# Substitutions in an antibody against the putative tautomerase XF_1725

The surface this antibody covers on XF_1725, a putative tautomerase from Pseudomonadota, runs along a helix rich in charged residues, through a short loop and into the next helical turn. The binder is an Fv, whose heavy (HC) and light (LC) variable domains are each numbered sequentially. All structures and outcomes here are computed, not measured.

Target: MPHVVVKMFPGPSEDKKRALADRITEALIESIGSANESVSVAIQEVPSTRWMADVYRPDIEPNMSKLYKRPGYKPF

Starting design: VH: EVQLVESGGGLVQPGGSLRLSCAASGFTFSEHLMNWVRQAPGKGLEWVSWIVIGGDTTYYADSVKGRFTISRDNAKNSLSLQMNSLRDEDTAVYYCARLLTLSKRRGGGVWGQGTTVTVSS VL: DIQMTQSPSSVSASVGDRVTITCRASQGISYVLAWYQQKPGKAPKFLIYAASRLASGVPSRFSGSGSGTDFTLTISSLQPEDFATYYCLQRYANAWTFGGGTKVEIK

At the start, HC L33, V52, I53 and L100 gather around target E30, while HC T101 and L102 meet target E26. LC Y31 lies against target R18 and D22, and LC V32, Y92 and N94 cover target A35 to E37.

## HC L100F and LC V32A

Q: What happens with a larger side chain in CDR-H3 and a smaller one in CDR-L1?

A: The variant scores about level with the start. HC L100 packs against target E26, I29 and E30, whereas phenylalanine only grazes E26, and LC A32 scarcely reaches target N36. A new salt bridge from LC R91 to target E26 may offset these losses. Neither substitution is kept.

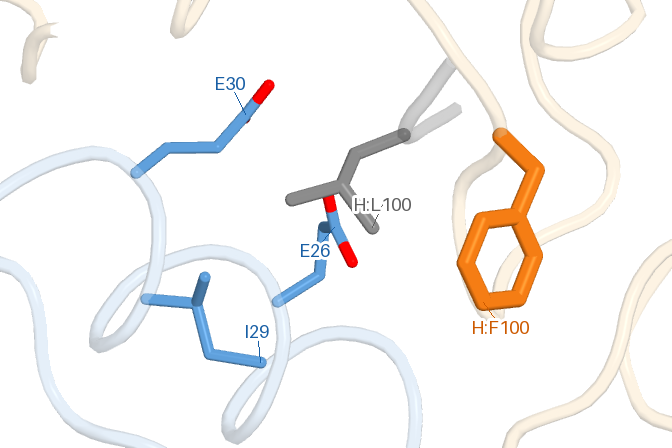
HC L100F is shown with the old side chain gray, the new one orange, and target E26, I29 and E30 blue. Each close-up shows one of several predicted models, with close polar atoms joined by dashes; some don't hold up in repeat predictions, and the text doesn't count them.

## HC I53Y and LC Y92H

Q: How does tyrosine in CDR-H2 fare alongside histidine in CDR-L3?

A: The predicted effect is strongly negative. Originally, HC I53 makes a backbone hydrogen bond with target E30, and LC Y92 does likewise with target N36 and E37. The variant cannot be placed reliably on the target, so contacts cannot explain the drop or assign it to either substitution.

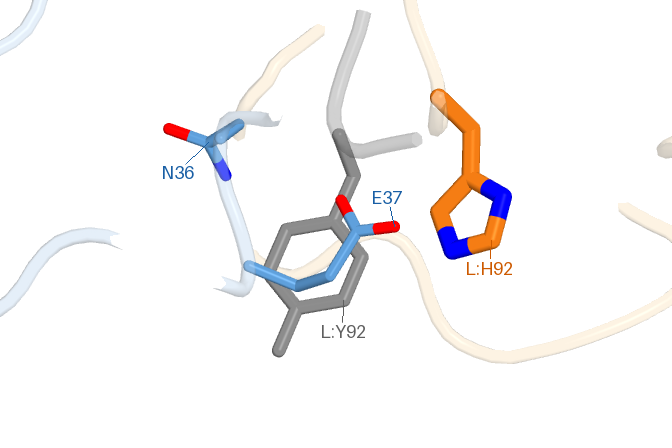
LC Y92H is shown beside target N36 and E37.

## HC E31N

Q: Does removing a negative charge from CDR-H1 matter?

A: Predicted binding is essentially unchanged. Both glutamate and asparagine only brush target E30, which suggests a peripheral position. The backbone hydrogen bond from HC L102 to target E26 disappears without evident cost. The start remains the best design so far.

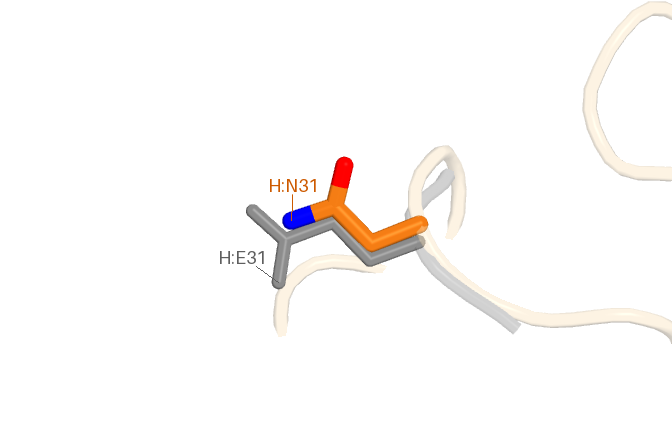
HC E31N is shown with no target residue near enough to draw.

## LC Y92F

Q: What if this CDR-L3 tyrosine loses its hydroxyl?

A: The predicted effect is neutral, and tyrosine stays. Phenylalanine keeps the packing and backbone hydrogen bonds with target N36 and E37, so the hydroxyl appears dispensable. Elsewhere, LC R53 comes close to the like-charged target R18.

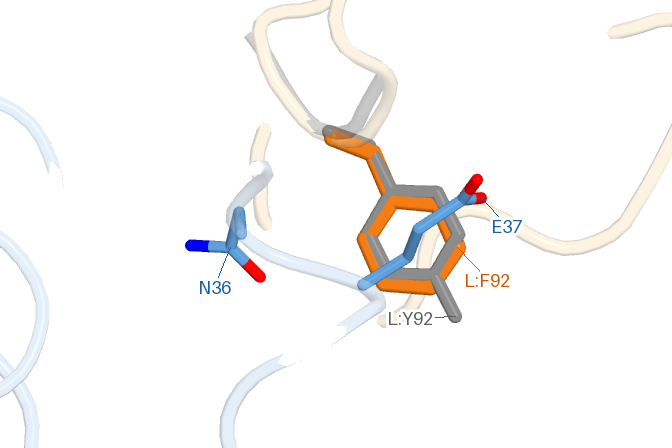
LC Y92F appears with target N36 and E37.

## HC L33V and LC Y31T

Q: What follows from shrinking side chains in both CDR-H1 and CDR-L1?

A: This pair is expected to reduce affinity. HC V33 still packs against target E30, but lacks leucine's contact with target I29 and its backbone hydrogen bond to E30. LC T31 gives up tyrosine's hold on target R18 and D22. New contacts from HC W50 to target I29 and HC Y59 to target G33 apparently do not compensate.

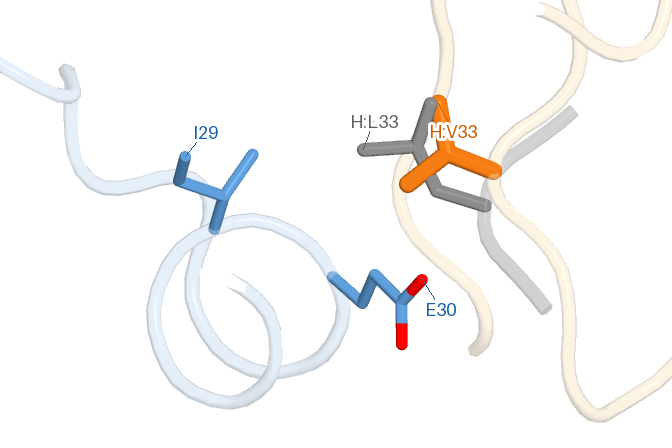
HC L33V is drawn with target I29 and E30.

## LC Y31K

Q: And if that CDR-L1 tyrosine alone changes, this time to lysine?

A: The variant scores about the same as the best design so far and is not kept. Tyrosine packs against target R18 and D22 and hydrogen-bonds to D22, while lysine finds no lasting partner. These contacts therefore seem to add little, which hints, without proving it, that HC L33V causes the preceding drop.

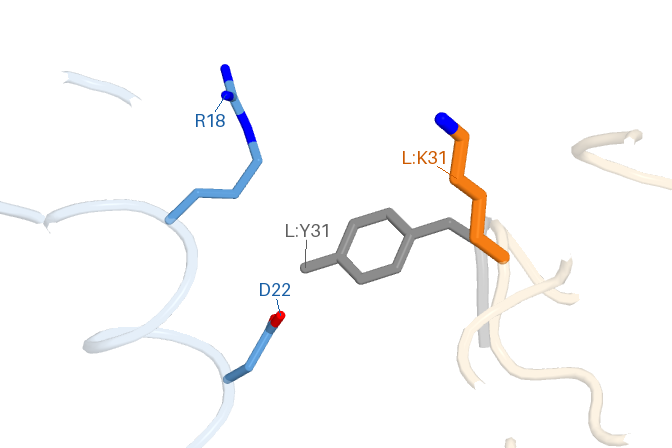
LC Y31K is shown with target R18 and D22.

## HC I53N

Q: What does a polar amide do in place of this CDR-H2 isoleucine?

A: Expected affinity hardly moves, and isoleucine stays. Packing against target E30 and S31 is lost, but the hydrogen bond to the E30 backbone survives. The position may contribute mainly through its own backbone.

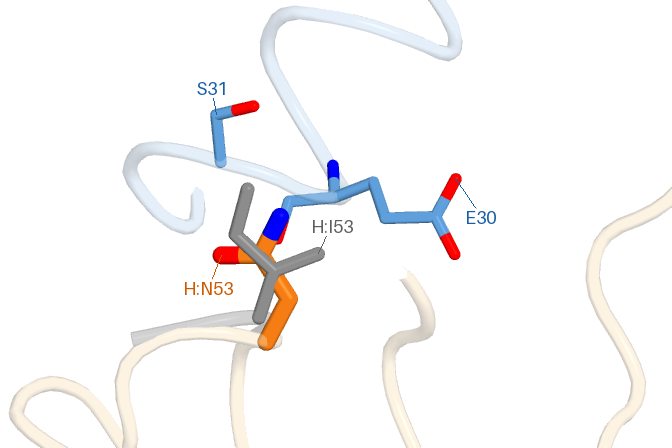
HC I53N appears beside target E30 and S31.

## LC R91N

Q: How does the design respond when a CDR-L3 arginine becomes a short, neutral asparagine?

A: The substitution is predicted to boost binding and is carried forward. Arginine only skims target N36, and asparagine skims I29 and N36. The larger changes are in CDR-H3, where HC S103 gains backbone and side-chain hydrogen bonds to target E26 and HC R105 forms a salt bridge with it. HC T101 loses its bond to E26, and LC N94 its packing against target A35. Removing the long arginine may let the neighbouring heavy-chain loop settle around the glutamate.

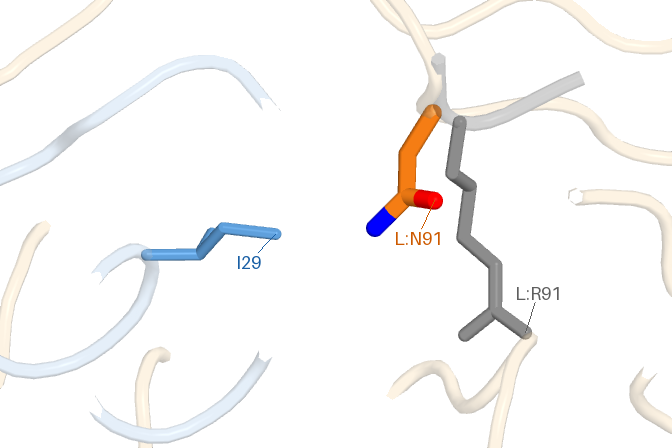
LC R91N is drawn with target I29.

## LC N94R

Q: What about the reverse exchange further along CDR-L3?

A: It scores above the best design so far, so LC N94R joins LC R91N. Asparagine makes only glancing contact with target G33, S34 and A35, and arginine is similarly loose against G33 and A35. These contacts do not explain the gain.

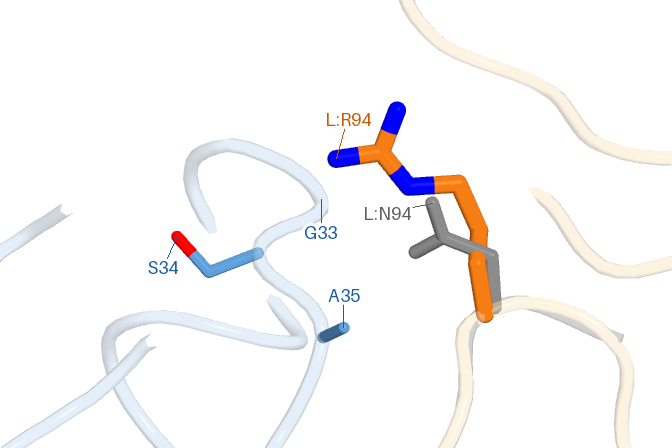
LC N94R is shown with target G33, S34 and A35.

## HC V52H

Q: What happens when histidine replaces this CDR-H2 valine?

A: Binding is predicted to diminish sharply. Valine rests against target E30 and S31, near the end of the helix, while histidine leaves them for target I32. The larger, more polar ring probably cannot fit where the compact valine sits.

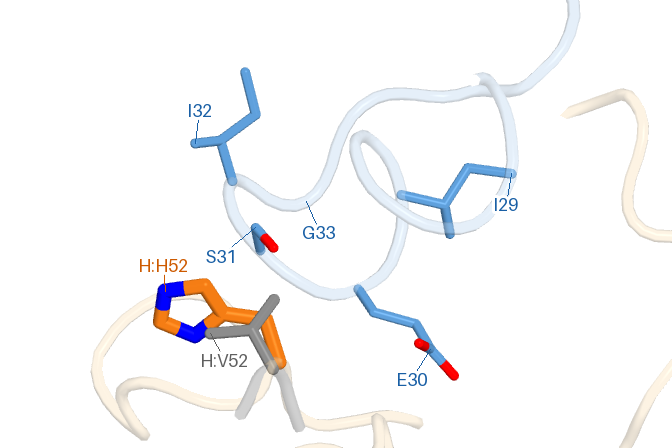
HC V52H appears with target I29, E30, S31, I32 and G33.

## LC V32N and LC Y92H

Q: How do asparagine in CDR-L1 and histidine in CDR-L3 perform together?

A: Their predicted effect is negative. LC N32 trades valine's packing against target N36 for a hydrogen bond. LC H92 keeps the backbone bonds and the packing against target E37, but also stops packing against N36. Elsewhere, HC R105 loses a salt bridge with target E30, though HC L100 regains packing on the helix. Covering N36 may be worth more than bonding to it, but neither substitution is isolated.

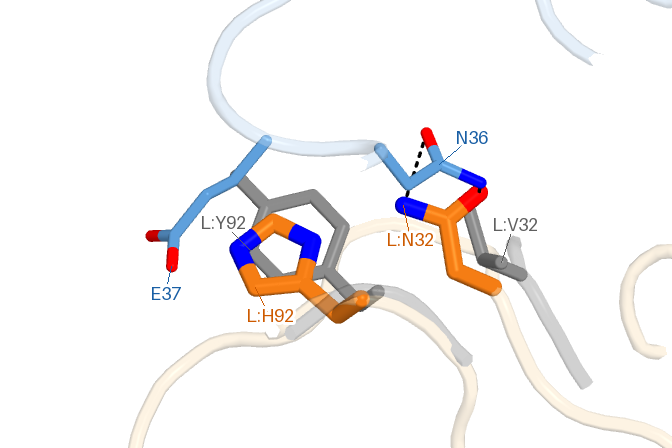
LC Y92H and LC V32N are shown with target N36 and E37.

## HC R105Y and LC N91Q

Q: What comes of tyrosine in CDR-H3 combined with a longer amide in CDR-L3?

A: The pair is expected to enhance affinity, and both substitutions are carried forward. HC R105 forms salt bridges with target E26 and E30, whereas tyrosine lies against target R23. LC Q91 stays marginal, just reaching target N36, and HC L100 again packs against target E26, I29 and E30. An aromatic ring suits arginine's flat, charged group, which may help, although the credit cannot be divided between the substitutions.

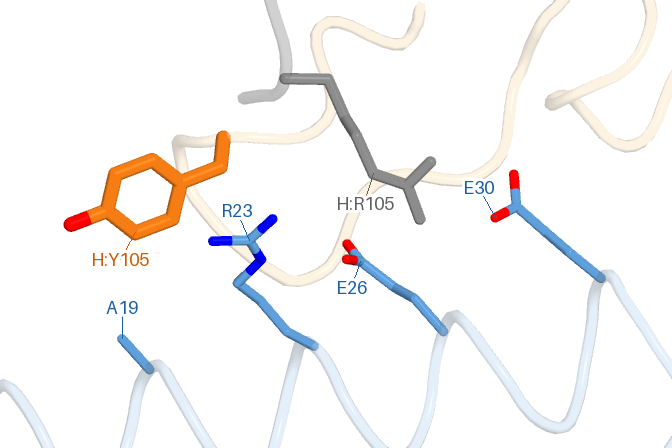
HC R105Y is drawn with target A19, R23, E26 and E30.

## HC L100R

Q: What does a positive charge do at this CDR-H3 position?

A: The variant scores below the best design so far. Arginine forms a salt bridge with target E30 but gives up leucine's packing across E26, I29 and E30. HC L33 and L102 also lose their backbone hydrogen bonds, and L102 its packing against target D22. The charge pair seems a poor trade for a nonpolar fit and these neighbouring contacts.

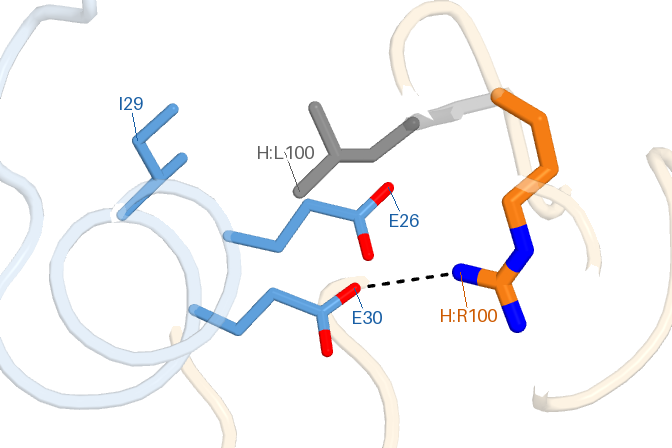
HC L100R appears with target E26, I29 and E30.

## HC V52N and LC Y92N

Q: What if asparagine goes into both CDR-H2 and CDR-L3?

A: The combination is predicted to diminish binding. HC N52 hydrogen-bonds to the backbone of target S31 instead of packing against E30 and S31. LC N92 retains its backbone bonds but no longer packs against target N36. Lost packing is again a plausible cause, despite new contacts from HC T57 to target G33 and LC R94 to target A35.

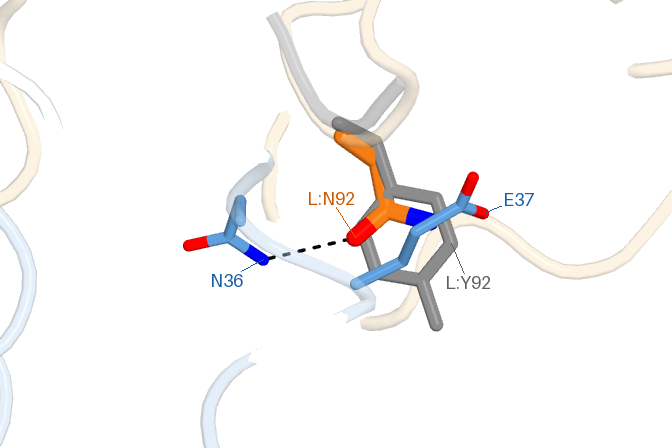
LC Y92N is shown beside target N36 and E37.

## HC L102R

Q: How does arginine fare in place of this other CDR-H3 leucine?

A: Its predicted effect is negative. Leucine lies across target D22, T25 and E26, with a backbone hydrogen bond to E26, whereas arginine merely brushes R23 and E26. Target E26 also loses a hydrogen bond from HC S103 and packing from HC R106. Even among acidic residues, leucine's shape appears more useful than an opposite charge.

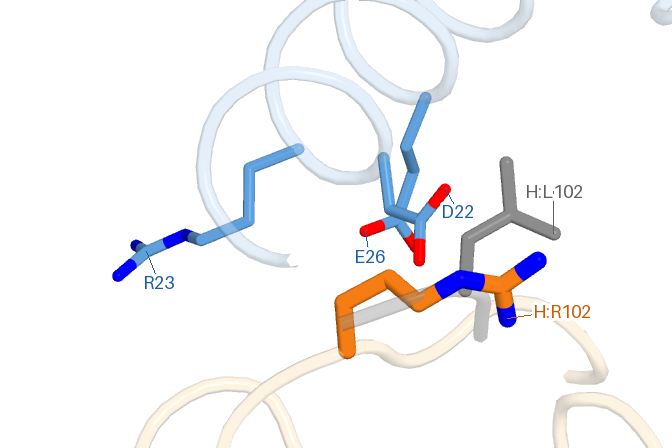
HC L102R is shown with target D22, R23 and E26, with the old binder laid onto the new pose.

## The overall best design

The best design carries HC R105Y, LC R91Q and LC N94R relative to the start, and scores far above it. Its interface is predicted with moderate confidence. In this model, LC R94 hydrogen-bonds to the backbone of target G33, and HC R106 forms a salt bridge with target E30.

Final design: VH: EVQLVESGGGLVQPGGSLRLSCAASGFTFSEHLMNWVRQAPGKGLEWVSWIVIGGDTTYYADSVKGRFTISRDNAKNSLSLQMNSLRDEDTAVYYCARLLTLSKYRGGGVWGQGTTVTVSS VL: DIQMTQSPSSVSASVGDRVTITCRASQGISYVLAWYQQKPGKAPKFLIYAASRLASGVPSRFSGSGSGTDFTLTISSLQPEDFATYYCLQQYARAWTFGGGTKVEIK

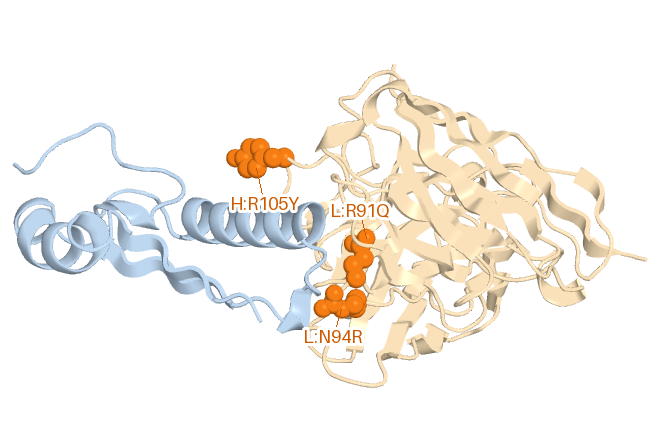
The whole final complex is shown with the target pale blue, the binder pale orange and the side chains that differ from the start as orange spheres.

## What this target wants from a binder

The predictions favor nonpolar packing along the target helix from D22 to S31, despite its charges. That means a compact valine at HC 52, leucines at HC 100 and 102, and probably leucine at HC 33. Polar partners complete the site, with HC S103 bonding to target E26 and HC R106 pairing with target E30.

They also favor a neutral amide over arginine at LC 91, arginine at LC 94, and tyrosine at HC 105 when accompanied by LC Q91. Tyrosine or phenylalanine suits LC 92, over target N36 and E37. HC 31 and HC 53 tolerate asparagine, and LC 31 tolerates lysine.

The predictions argue against histidine at HC 52, against arginine at HC 100 or 102, and, less certainly, against polar replacements that uncover target N36. On this surface, a new hydrogen bond or salt bridge is often not expected to repay the packing it displaces.